Student: The target is the bacterial crossover junction endodeoxyribonuclease RuvC: MKIIGIDPGFGRMGYAIVEKTGQKEKLIEADCIQTKTGQKHEARLLQLGQSLETIIKKHKPQALAVEKLYFAKNQKTALAVAEARGVVLYLAGFYQLEVLEFSPLEIKMGLTGYGRADKNQIKKMLRLILKNNDLPKLDDATDAIAIALIGLSRAYPHLS

The starting nanobody, numbered sequentially, is: QVQLQESGGGLVQSGGSLRLSCAASRNISRFGVMGWYRQAPGNQRELVASILIIGFTVYVDSVKGRFTISRDIAENTVYLQMNSLNPEDTAVYYCKGVEAIGDYSYSYWGKGTQVTVSS

Folding the sequences together gives this model.
Amino acid sequence: MKIIGIDPGFGRMGYAIVEKTGQKEKLIEADCIQTKTGQKHEARLLQLGQSLETIIKKHKPQALAVEKLYFAKNQKTALAVAEARGVVLYLAGFYQLEVLEFSPLEIKMGLTGYGRADKNQIKKMLRLILKNNDLPKLDDATDAIAIALIGLSRAYPHLS
Amino acid sequence: QVQLQESGGGLVQSGGSLRLSCAASRNISRFGVMGWYRQAPGNQRELVASILIIGFTVYVDSVKGRFTISRDIAENTVYLQMNSLNPEDTAVYYCKGVEAIGDYSYSYWGKGTQVTVSS
Repeated sequence: MKIIGIDPGFGRMGYAIVEKTGQKEKLIEADCIQTKTGQKHEARLLQLGQSLETIIKKHKPQALAVEKLYFAKNQKTALAVAEARGVVLYLAGFYQLEVLEFSPLEIKMGLTGYGRADKNQIKKMLRLILKNNDLPKLDDATDAIAIALIGLSRAYPHLS
Repeated sequence: QVQLQESGGGLVQSGGSLRLSCAASRNISRFGVMGWYRQAPGNQRELVASILIIGFTVYVDSVKGRFTISRDIAENTVYLQMNSLNPEDTAVYYCKGVEAIGDYSYSYWGKGTQVTVSS
């Protein structure tokens, strides 16, 4: 069972491919899709979509887990993220991926038992769960790993 | 509304074993974390063990190696296997579940089950 986790973003989008084989979760790939700040807006969205499509075709996940949008302090950034998220959801629909959405609180609670966990606590738990000290350095990629693991646990609870 | 019901408590001699069960009225896969707490007379309620939805388990030092938390998601039940019991383990044991919905967390408690360990 293979799932792709997405930390949505316009300039930089984190993704992670996680697979459950038997009782073990395995990190297959995690990185970021980055776009150039000097390109036109529509060209950046196209680049995001083409890059994500390549990843989907390569790994053929059954489900896509993505963080819910939260209308916090920066509404202009939120609009660009929403557009990027729209590209993600379009591709999930096109490739018939099951879509799972989680709030930041759901992700933090499920990984650590605490809704107010910080980035370091989340990273420590990811290393323990995956038994892997070679997590990506970029926060967006590690956030995508967290989203993918929660998606895997919630969508396929009987495999745990 | 989620209801949690503990069972499996009782009287046991020192060195013995008990297995506690916590049956939930709804899918336990919706809880980010579930756990067991205990309260001895005159003391505050304290964490004993917890299990995260991802399967990771946490124990307080005093029970490590003796107690095992586990779950059966299909049966909506969380267990606490208690081995090598001693009189200091005597307490009321409570099941707790924590569910995150959006930006809010909700805690649910069972009514407790008495565990008494005699010398």

Tutor: All structures and binding outcomes here are predictions, with no affinity measurements behind them.

Student: The first candidate makes the replacements R30G and G32V in CDR1 and I53G in CDR2. R30 grazes target R154, G32 grazes M109 and G110, and I53 rests against G110. What happens?

Tutor: Predicted binding is sharply reduced. No reliable pose emerges, so contacts cannot explain the loss.

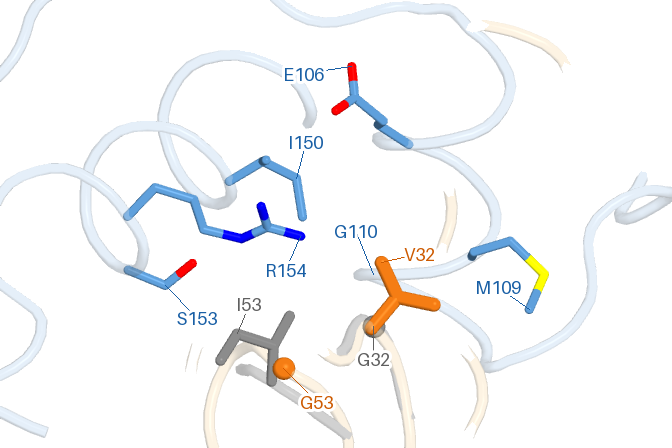
I53G and G32V near target M109, G110 and R154, with old side chains gray, new ones orange and target residues blue. Dashes in these pictures mark polar contacts in a single prediction; the text follows the consensus of the predictions, so the two can differ.

Student: What about V33K in CDR1 with L52I in CDR2? V33 lies against target G113, and L52 against T112.

Tutor: The pair is predicted to diminish binding, and its placement is uncertain. A charged lysine or differently branched isoleucine may fit poorly here.

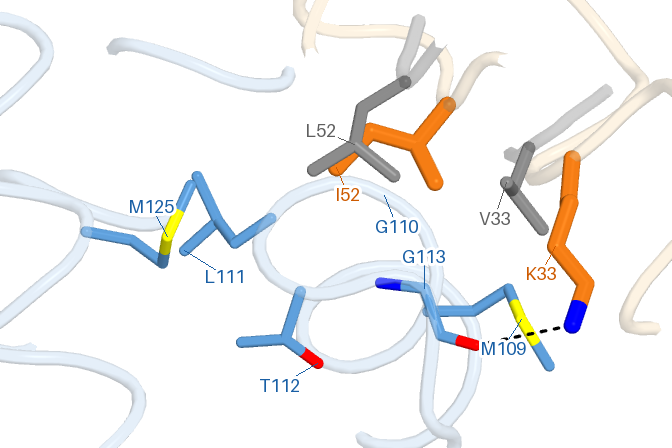
L52I and V33K near target T112 and G113.

Student: And R30Q, L52H and V98D? R30 brushes target R154, L52 meets T112, and V98 in CDR3 contacts M109.

Tutor: Predicted binding is greatly reduced, without a dependable pose. Burying aspartate against methionine could be costly, though nothing isolates that replacement.

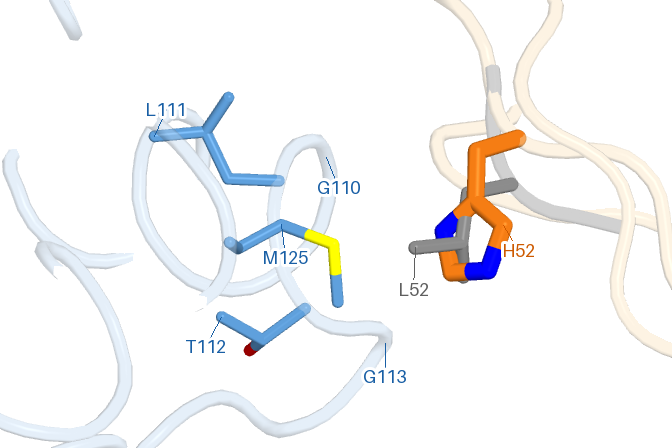
L52H near target L111 and T112.

Student: Next come I54V in CDR2 and D103M in CDR3. I54 touches target L111 and I129, and D103 touches Y70.

Tutor: These are predicted to boost binding, and both enter the baseline. Each keeps its partners, while binder V33 gains target M109 and binder S29 stops packing against P157. Methionine may suit the Y70 ring better than a charge does.

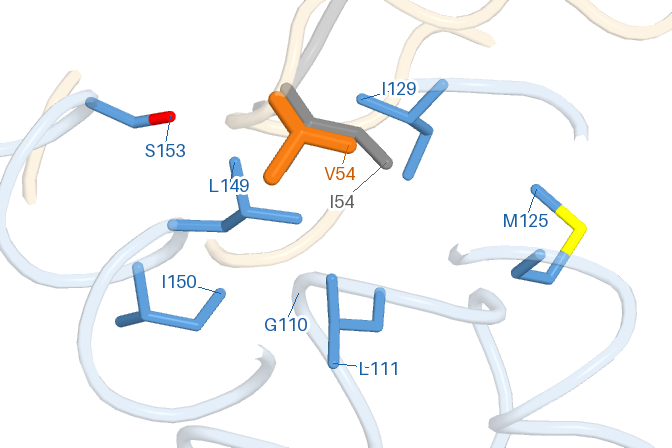
I54V beside target L111 and I129.

Student: How about L52I, F56H and S105Y? L52 meets target T112, F56 in CDR2 covers M125 and L128, and S105 in CDR3 skims L105 and M109.

Tutor: Predicted binding is much reduced, with no trustworthy pose. Histidine may be too polar for that greasy patch, but its partners could equally be responsible.

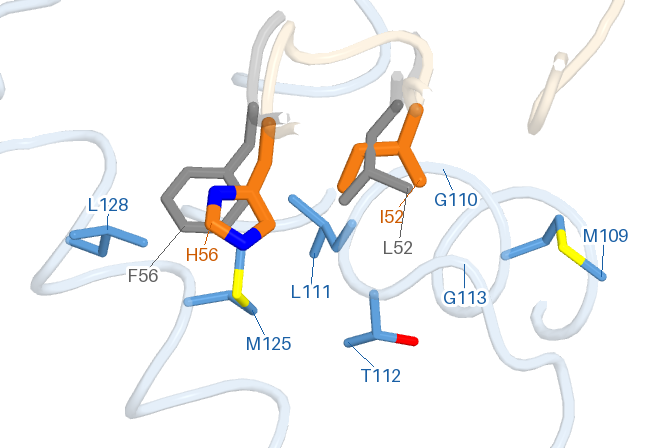
L52I and F56H near target T112, M125 and L128.

Student: Within CDR3, what of A100L, G102D and S105T? A100 sits against target L105 and E106, G102's backbone hydrogen-bonds to S103, and S105 skims L105 and M109.

Tutor: They are predicted to diminish binding severely. The pose is unresolved, so crowding by leucine is only a guess.

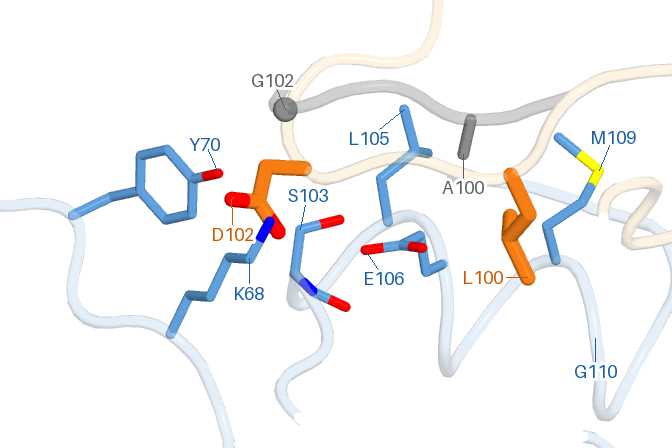
A100L and G102D, laid onto the baseline's pose, near target S103, L105 and E106.

Student: Suppose G102D comes with I53T and M103L? G102 bonds to target S103, I53 touches G110, and M103 touches Y70.

Tutor: Predicted binding is reduced. T53 and L103 keep those contacts. D102 adds a salt bridge to target K68 and hydrogen bonds to Y70 and E106, but sits near E106's negative charge, and binder V33 loses M109. Repulsion and the cost of burying a charge may outweigh the gains.

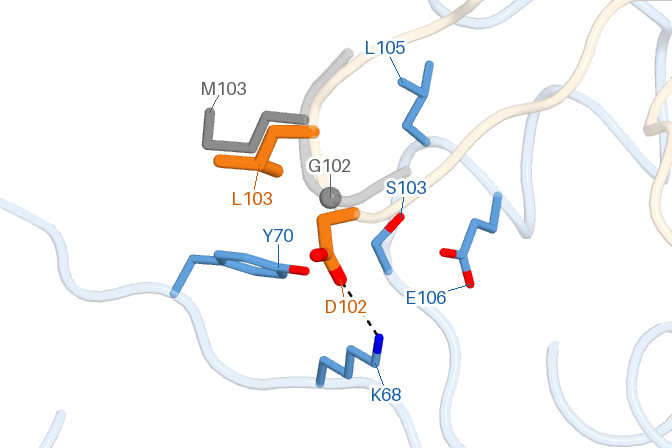
G102D and M103L near target K68, Y70 and E106.

Student: And V98I, Y104P and S105N in CDR3? V98 contacts target M109, Y104 brushes L105, and S105 brushes both.

Tutor: Here predicted binding is heavily reduced, and no convincing pose forms. Proline might distort the loop, but the cause is unclear.

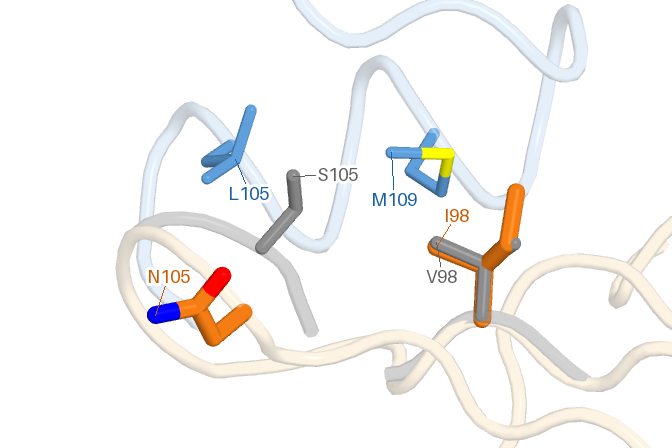
S105N and V98I, laid onto the baseline's pose, near target L105 and M109.

Student: What do G32I and F56A do? G32 grazes target M109 and G110, while F56 covers M125 and L128.

Tutor: Together they are predicted to diminish binding. I32 packs against target E106, M109 and G110, but A56 hardly reaches M125, and binder V33 loses G113. Removing the ring probably costs more than isoleucine adds.

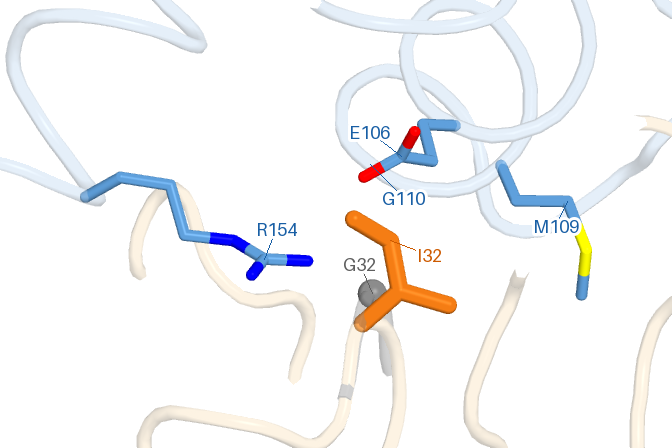
G32I beside target E106, M109 and G110.

Student: Then F56Y and V58S, both in CDR2? F56 covers target M125 and L128, and V58 has no lasting contact.

Tutor: Predicted binding is improved, so both join the baseline. Y56 keeps its ring on the same patch, and S58 makes no stable contact either. The contacts leave this gain unexplained.

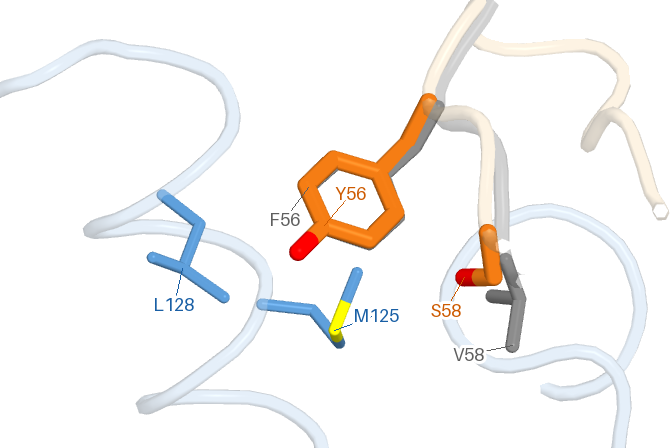
F56Y and V58S, with target M125 and L128.

Student: What about S29F and G32Y in CDR1, plus Y104E? S29's backbone hydrogen-bonds to target R154, G32 grazes M109 and G110, and Y104 brushes L105.

Tutor: The trio is predicted to boost binding and becomes the baseline. Y32 packs against target E106, M109 and G110 and hydrogen-bonds to E106 and R154. F29 only brushes R154, and E104 only L105. Binder Y56 gains I129, and binder M103 gains L105. Tyrosine plausibly helps by filling space and reaching polar partners, though it is not tested alone.

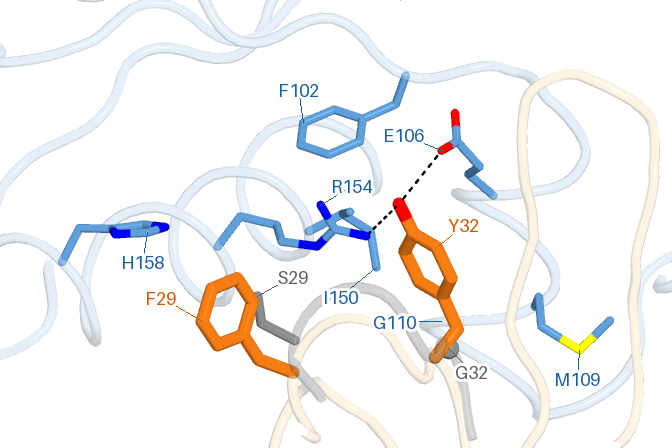
G32Y and S29F near target E106, M109 and R154.

Student: And L52F, I53G and M103D? L52 now contacts target L111 and T112, I53 meets G110, and M103 lies against Y70 and L105.

Tutor: Predicted binding is strongly reduced. F52 trades target L111 for G113 and M125, G53 and V54 form backbone hydrogen bonds with G110, and D103 scarcely touches its partners. Binder Y32 loses its E106 bond. New backbone bonds apparently cannot repay the lost packing.

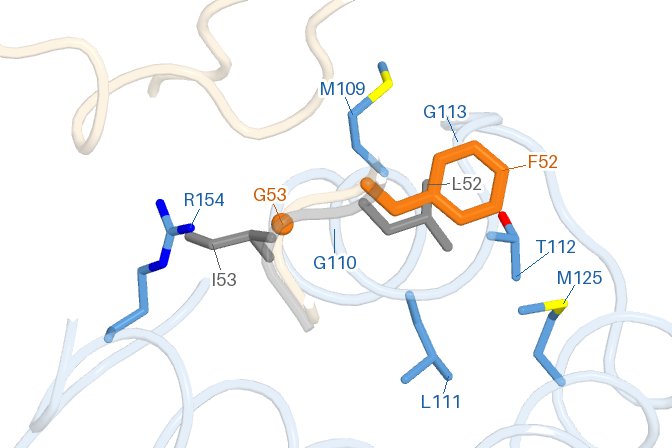
L52F and I53G near target G110, L111 and T112.

Student: How do L52S, V54F and S105I fare? L52 contacts target L111 and T112, V54 touches I129, and S105 skims L105 and M109.

Tutor: They are predicted to diminish binding greatly. F54 reaches target L111, I129, L149, I150 and S153, and I105 packs against L105 and M109, but S52 loses steady contact. Binder Y32 loses its E106 bond, V33 leaves M109, and I53 moves from G110 to S153. The added bulk may displace the loops.

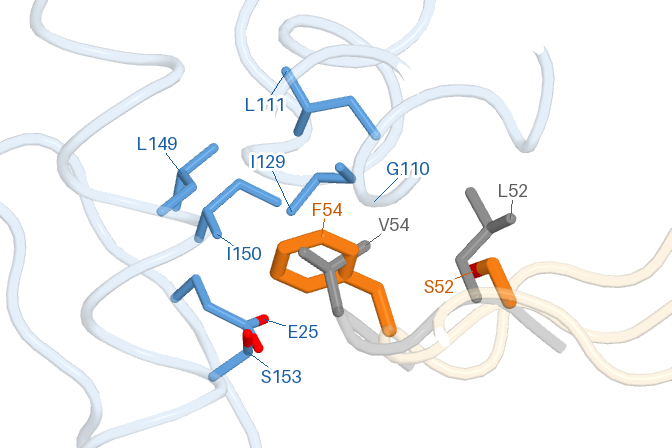
V54F and L52S near target L111, I129 and I150.

Student: What of Y56F with A100G? Y56 covers target M125, L128 and I129, and A100 sits against L105 and E106.

Tutor: Predicted binding is reduced. F56 misses target I129, and G100 only grazes L105, E106 and M109. Both the hydroxyl and the methyl may contribute to a close fit.

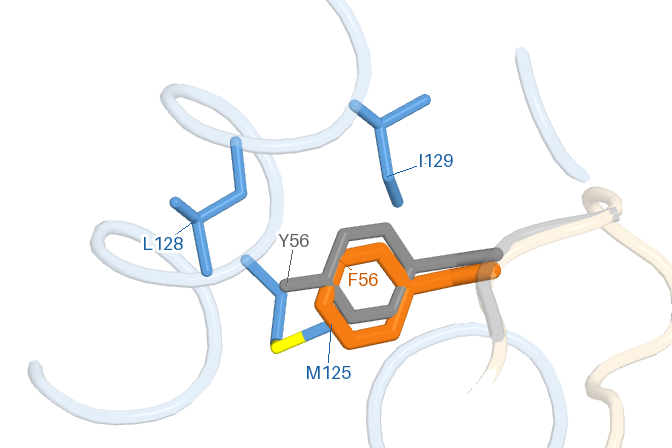
Y56F beside target M125, L128 and I129.

Student: And Y32S with L52I? Y32 bonds to target E106 and R154 and packs against E106, M109 and G110, while L52 contacts L111 and T112.

Tutor: This pair is predicted to diminish binding substantially. S32 keeps only target M109 and the R154 bond, I52 keeps only L111, and binder Y56 loses I129. Serine seems too short to span the site.

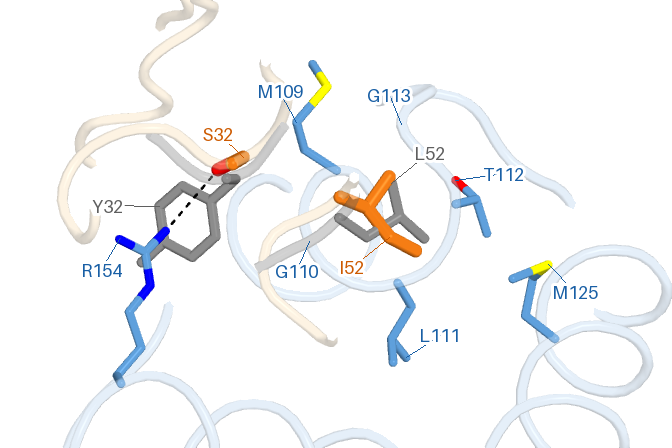
Y32S and L52I near target M109, L111 and R154.

Student: Which design is best overall?

Tutor: The one carrying S29F, G32Y, I54V, F56Y, V58S, D103M and Y104E. Its predicted binding is greatly improved over the start, with a confidently modelled interface: QVQLQESGGGLVQSGGSLRLSCAASRNIFRFYVMGWYRQAPGNQRELVASILIVGYTSYVDSVKGRFTISRDIAENTVYLQMNSLNPEDTAVYYCKGVEAIGMESYSYWGKGTQVTVSS

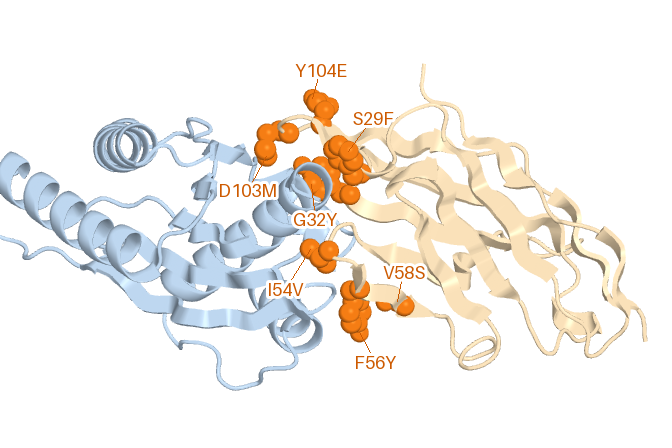
The final complex, with the target pale blue, the binder pale orange and changed side chains as orange spheres.

Student: So what does this target want?

Tutor: The predictions favor close, mostly hydrophobic packing against its helices, with a few hydrogen bonds. In CDR1, that means tyrosine at 32 bridging target E106 and R154, and valine at 33 against M109 and G113. In CDR2, they favor L52, I53 and a compact V54 along target G110 to T112 and I129, with Y56 over M125, L128 and I129. Framework I73 rests on target P157. CDR3 supplies small V98 and A100 against target M109, L105 and E106, G102's backbone bond to S103, and uncharged M103 against Y70 and L105.

Because replacements come in groups, the warnings are tentative. The predictions disfavor replacing binder L52 or S105, shrinking 53, losing the ring at 32 or 56, adding bulk at 54 or 100, and placing charge at 33, 98, 102 or 103.